Interviewer: What surface of the target does the binder cover?

Designer: A mostly helical face of a bacterial methylated-DNA--protein-cysteine methyltransferase, mixing aromatic rings with arginines. Every structure and binding effect here is computed, not measured.

Interviewer: The target sequence is: MTDLTMRKEFERRVYSLVSRIPSGMVATYGQIARLAHIPNPRYVGYLLHRNPDPKHIPCHRVVNSRGKLSGSYAFGGYEVQKTLLVREGVAFCGAAVDMRSCMWNDEVENS

The starting minibinder, our first parent sequence, is: QLSYYLNFDFESYPFTLKEFVDATDEHLDIIEEGEKKGLRKKTVKRIIEKLVENAEGKEKEKLAVALEMLEQLGFFDEDQ

Structure prediction before any mutation:
């Protein structure tokens, strides 16, 4: 029951969940926090900003509740995050992801 | 000018996500060092509260929001 153990457990939960977001879909910080049992979605933002393996942990697929991208996306900013999402087929309504068509929502219950 | 932190799931803040991450790292470093030294969680929290009290403006806000988050997550609970 150490601080290090708690940090590693939160990391494991978040990165595992994010790794399961399909290409072409997105999740929200709040959705990941709820599924990971982390009571503050800001810590999800912290963990994703510090993602050690963006090749296998697709944190670019995590957006805010309105579908907005972060200008501080750790691996190249807003433009890189948007390029990755567009390449994967994620639809946009103006500057925001079309959350109605692209939000990940039913895979967690069956796994 | 786009205010992109207003579009994040956090409240509107005068600091960036990176600045918030750095403040969180600073607090977590203190928590880790306190654990290594066998300090009580209450003592560690008071050290961090002093940093917030001694800061001003944007620096104070980002340190305070990071501290509040870590409190909510249980980082200062004695039964961790």
């Amino acid at each position: 029951m150490t601080d290090l153990t708690m940090r590693k457990e939160f990391e494991r939960r978040v990165y595992s969940l994010v790794s399961r977001i399909p290409s072409g879909m997105v999740a929200t910080y709040g959705q990941i926090a709820r599924l990971a049992h982390i009571p503050n979605p800001r810590y999800v933002g912290y963990l994703l900003h510090r993602n050690p393996d963006p090749k296998h942990i697709p944190c670019h697929r995590v957006v805010n509740s309105r579908g907005k991208l972060s200008g501080s996306y750790a691996f190249g900013g807003y433009e890189v995050q948007k390029t990755l999402l567009v390449r994967e087929g994620v639809a946009f309504c103006g500057a925001a992801v079309d959350m109605r068509s692209c939000m990940w929502n039913d895979e967690v219950e069956n796994s | 000018q786009l205010s992109y932190y207003l579009n994040f799931d956090f409240e509107s803040y005068p600091f960036t996500l990176k600045e918030f991450v750095d403040a969180t790292d600073e607090h977590l470093d203190i928590i880790e060092e306190g654990e290594k030294k066998g300090l009580r969680k209450k003592t560690v929290k008071r050290i961090i509260e002093k940093l917030v009290e001694n800061a001003e403006g944007k620096e104070k806000e980002k340190l305070a929001v990071a501290l509040e988050m870590l409190e909510q997550l249980g980082f200062f609970d004695e039964d961790q």

Would the E35R variant bind less well than the parent?

Designer: No, about as well, by prediction. Binder Glu35 rests against target Thr2 and hydrogen-bonds to the backbone of Asp3, whose charge matches its own. Arginine removes that repulsion but keeps no lasting contact, and the pose shifts. Gain and loss may cancel, and the parent stays.

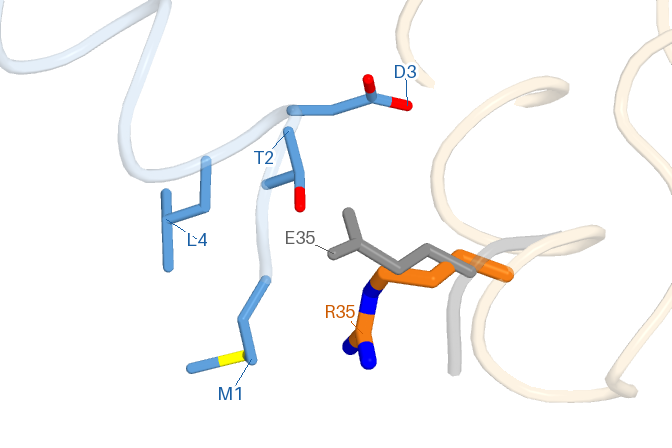
E35R near target Met1, Thr2, Asp3 and Leu4, with the old side chain gray, the new orange and the target's residues blue. These views use one predicted model apiece and draw its polar contacts as dashes; the description keeps to bonds found in a majority of the models.

Interviewer: Were the binder to carry L17F, how would it fare?

Designer: Better, the prediction says. Leu17, in the binder's second helix, lies against target Ser72. Phenylalanine keeps that contact and reaches Gly45 and His49, probably because a broad ring can cover the space glycine leaves open. This becomes the parent sequence.

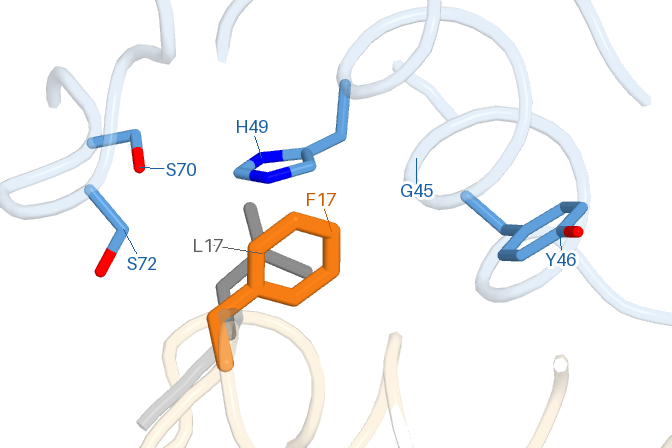
L17F with target Gly45, Tyr46, His49, Ser70 and Ser72.

Interviewer: Is D25S favourable for binding?

Designer: No, it is predicted to be very unfavourable. Asp25, on the same helix, hydrogen-bonds to target Tyr46 and forms a salt bridge with Arg50. Serine is shorter and uncharged, and the binder adopts another pose, where it only grazes target Glu79. The carboxylate seems to anchor the helix, and the parent keeps it.

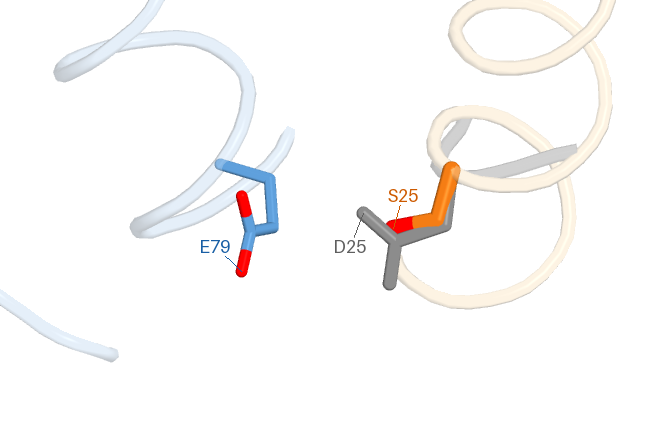
An overlay of D25S near target Glu79.

Interviewer: Does F17G+F75N weaken binding?

Designer: Yes, severely in the prediction, which finds no reliable pose. Binder Phe17 covers target Gly45, His49 and Ser72, while Phe75, in a loop, sits against Asp3, Met6, Arg7 and Phe10. Removing both rings plausibly costs too much buried surface, though their shares are unknown. Both stay.

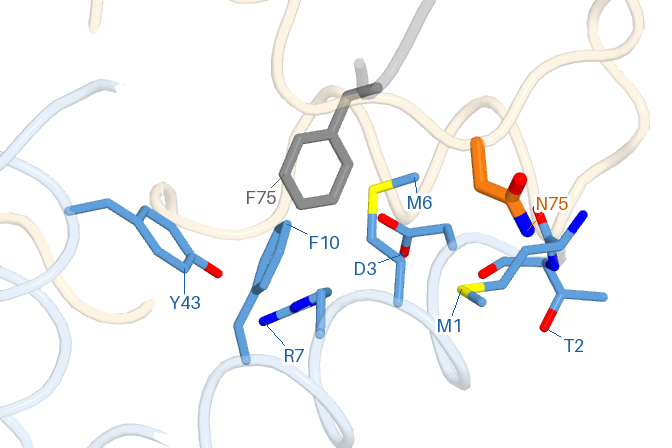
An overlay of F75N near target Met6, Arg7 and Phe10.

Interviewer: Would L6V+D9Y bind less well?

Designer: No, it is expected to bind about as well. Neither original residue has a lasting target contact. In a shifted pose, binder Val6 brushes target Gly71 and Ser72, and Tyr9 meets Tyr29. Binder Tyr5 gains target Gly71, while Phe8 trades Arg42 for Asn64. The contacts rearrange without evident benefit, so the parent stands.

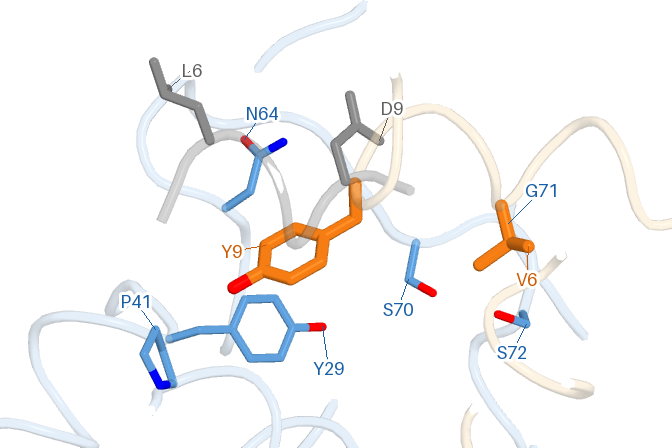
An overlay of L6V+D9Y near target Tyr29, Asn64, Gly71 and Ser72.

Interviewer: How would a binder with Q72H fare?

Designer: Far worse, by prediction. Gln72, in the binder's fourth helix, hydrogen-bonds to target Asn40. With histidine, no dependable pose emerges. Its rigid ring may be unable to reproduce the reach and geometry of the flexible amide. Glutamine stays.

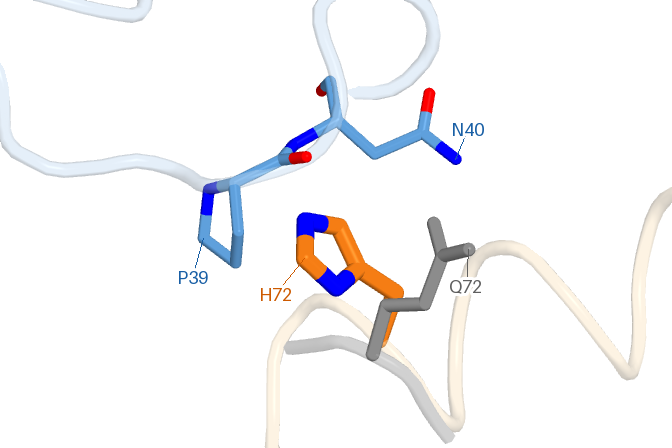
An overlay of Q72H near target Pro39 and Asn40.

Interviewer: Is E32K+Q80M a favourable pair?

Designer: No, it is computed to be unfavourable. Binder Glu32 forms a salt bridge with target Arg7, despite lying near Asp3, and terminal Gln80 makes a backbone hydrogen bond with Met1. The variant sits differently, with Lys32 hydrogen-bonding to target Thr83 and Met80 holding nothing. Reversing the charge beside Arg7 could explain it, but neither edit is isolated, and neither is kept.

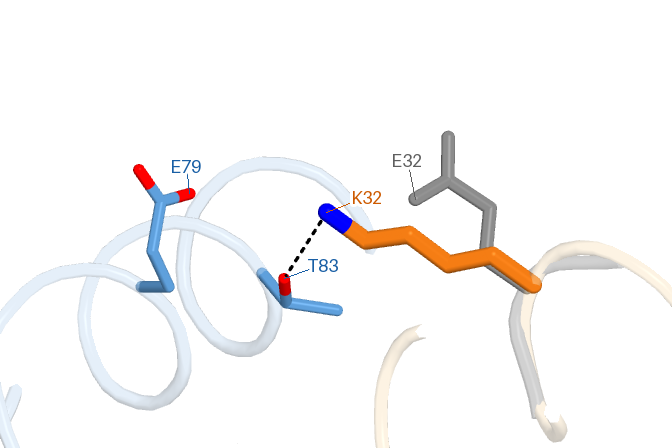
An overlay of E32K near target Glu79 and Thr83.

Interviewer: Does F75M weaken binding?

Designer: Yes, predicted binding falls sharply. The binder changes pose, and Met75 lies on target Tyr46, away from the patch around Met6 and Phe10. Methionine is hydrophobic too, so the patch apparently needs the flat shape of phenylalanine. The parent is unchanged.

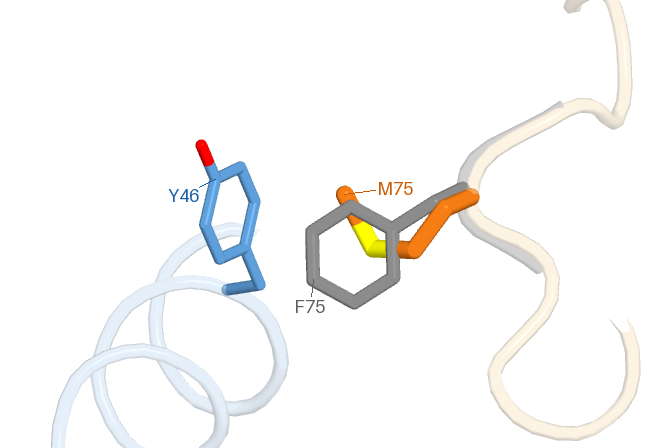
An overlay of F75M near target Tyr46.

Interviewer: Would Y13E+L28F bind less well?

Designer: No, it is predicted to bind better. At binder loop position 13, a hydrogen bond to target Arg42 becomes a salt bridge. In the second helix, Phe28 keeps leucine's contacts with target Arg7 and Tyr46 and adds Asp3 and Tyr43. Charge pairing, fuller packing or both could help. Both edits enter the parent sequence.

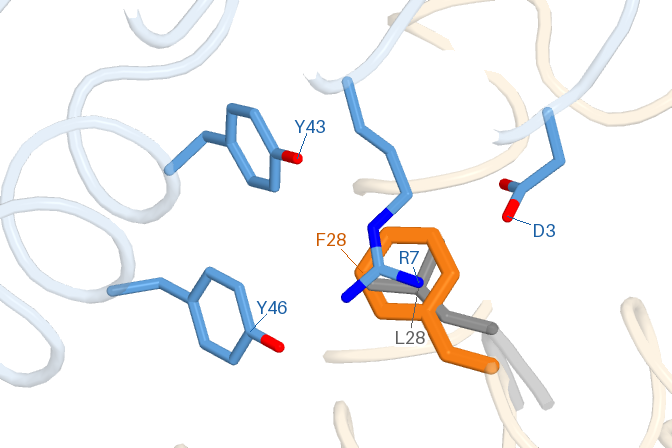
L28F with target Asp3, Arg7, Tyr43 and Tyr46.

Interviewer: Were it to carry L6T+V65Y+G74V, how would it fare?

Designer: Much worse in the model, with no trustworthy pose. In this parent, binder Leu6 has a backbone hydrogen bond with target Ser65, Val65 touches Arg42, and Gly74 skims Met6. Tyrosine might crowd Arg42, or valine might strain a loop suited to glycine, but the causes cannot be separated. None is kept.

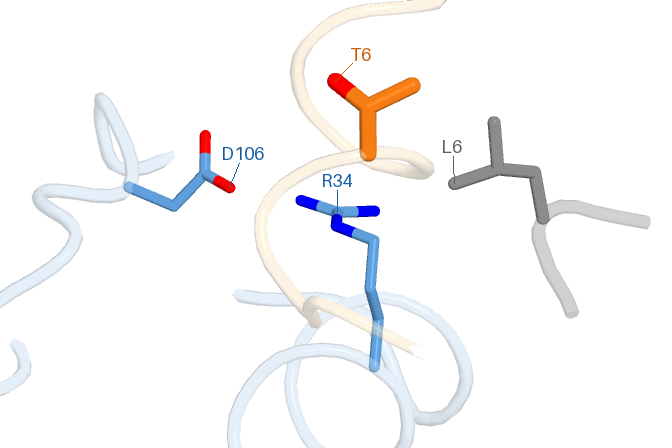
An overlay of L6T near target Arg34 and Asp106.

Interviewer: Is E11G+M69R favourable?

Designer: No, the prediction is strongly unfavourable, and the binder cannot be placed reliably. Its Glu11 only grazes target Lys68, whereas Met69, in the fourth helix, nestles against Asn40, Arg42 and Tyr43. A positive charge beside Arg42 is a plausible problem, though glycine may also loosen the loop. The parent stands.

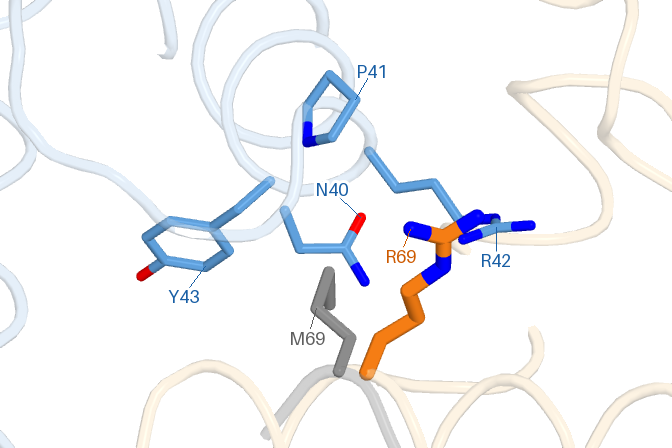
An overlay of M69R near target Asn40, Pro41, Arg42 and Tyr43.

Interviewer: Does M69G+F75D weaken binding?

Designer: Yes, greatly, by prediction, with no credible pose. Glycine removes the side chain lying against target Arg42 and Tyr43, and aspartate would put a charge by Met6 and Phe10. Either loss of nonpolar packing might suffice, and both edits are dropped.

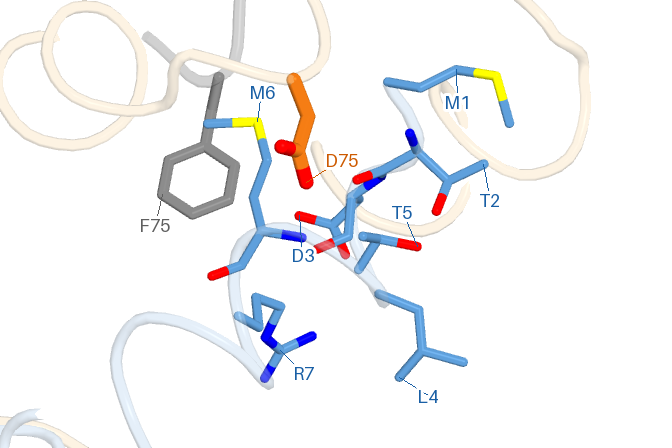
An overlay of F75D near target Asp3, Met6 and Arg7.

Interviewer: Would D9M+E11Q+F28L bind less well?

Designer: Yes, less well in the model. The pose shifts, and binder position 9 swaps a hydrogen bond to target Asn64 for packing on Tyr29 and Arg42. Gln11 loses the faint Lys68 contact, and Leu28 gives up Asp3 and Tyr43. That fits a preference for Phe28 without proving it. The parent stays.

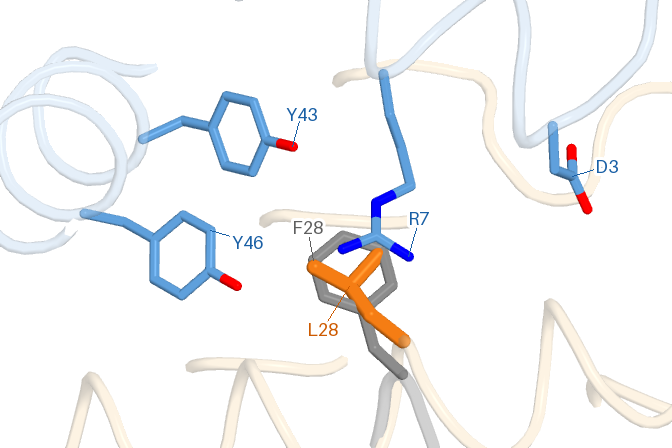
F28L with target Asp3, Arg7, Tyr43 and Tyr46.

Interviewer: How would it fare with F15Y+K18A+T24V?

Designer: Better, as predicted. Binder position 15 has no lasting target contact either way. Ala18 brushes target Ser72, as lysine does, and also His49. Val24 replaces threonine's hydroxyl with a methyl, which may suit its continuing contact with target Tyr46. Elsewhere, binder Phe17 gains Tyr46 and Phe75 gains Tyr43, suggesting a snugger fit that no single edit can claim. All three join the parent sequence.

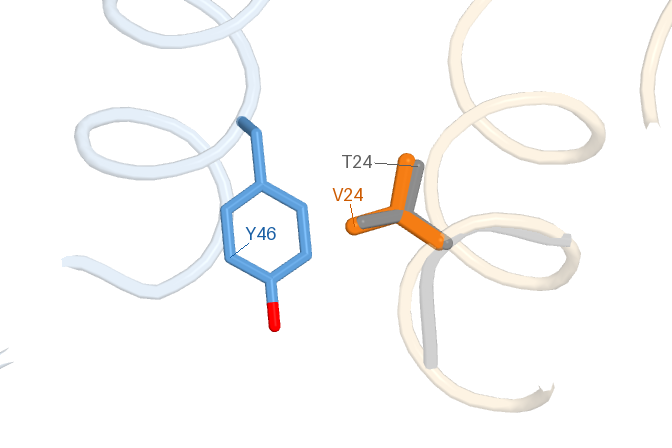
T24V with target Tyr46.

Interviewer: Is F10G+I48V+E61L favourable?

Designer: It is predicted to be neutral. The binder's own Phe10 loses its contact with target Arg42, while positions 48 and 61 hold no target residue before or after. Other binder residues surround Arg42, perhaps making this ring dispensable. The parent remains.

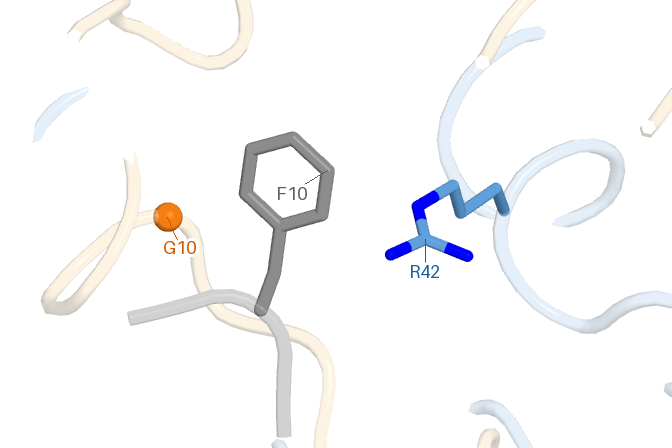
F10G with target Arg42.

Interviewer: Does F8M+L73R+F75Y weaken binding?

Designer: Yes, heavily in the prediction, leaving no reliable pose. Binder Phe8 lies against target Pro41 and Arg42, Leu73 against Phe10, Pro39 and Tyr43, and Phe75 beside it on Phe10 and Tyr43. A charge and a hydroxyl may both suit that largely nonpolar patch poorly, though no edit is isolated. None is kept.

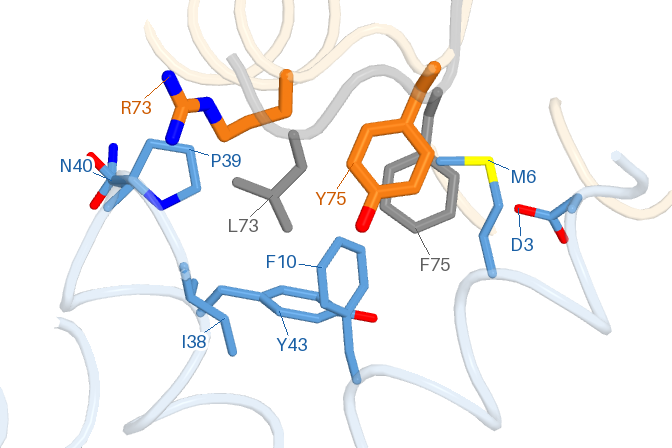
An overlay of L73R+F75Y near target Met6, Phe10, Pro39 and Tyr43.

Interviewer: Which design is best overall?

Designer: The one carrying Y13E+F15Y+L17F+K18A+T24V+L28F, predicted to bind far better than the start, with a confidently modelled interface.

Its sequence is: QLSYYLNFDFESEPYTFAEFVDAVDEHFDIIEEGEKKGLRKKTVKRIIEKLVENAEGKEKEKLAVALEMLEQLGFFDEDQ

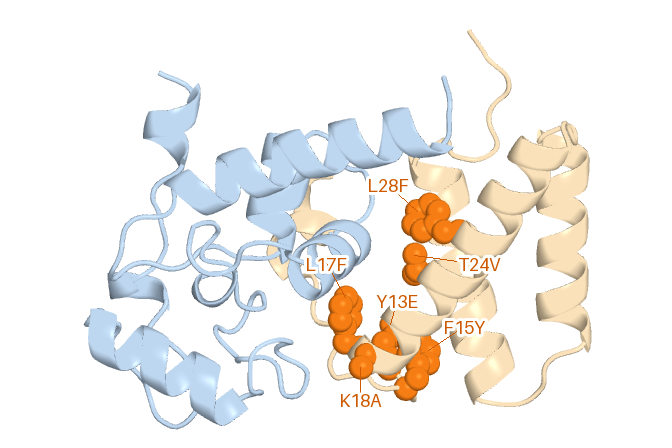
The final complex, with the target pale blue, the binder pale orange and side chains differing from the start as orange spheres.

Interviewer: What does this target want from a binder?

Designer: The predictions favour phenylalanine at binder position 17, over target Gly45 and His49, and at 75, against Met6 and Phe10. They favour Asp25 for target Tyr46 and Arg50, and Gln72 for Asn40. Single edits support those four choices. Grouped edits suggest binder Phe28 and Val24 against the target's tyrosines, nonpolar Met69 and Leu73 around Tyr43, and Glu13 facing Arg42. Binder positions 10 and 35 look more tolerant. The predictions argue against replacing Phe75, removing the charge at 25, or placing positive side chains near the target's arginines and nonpolar patch.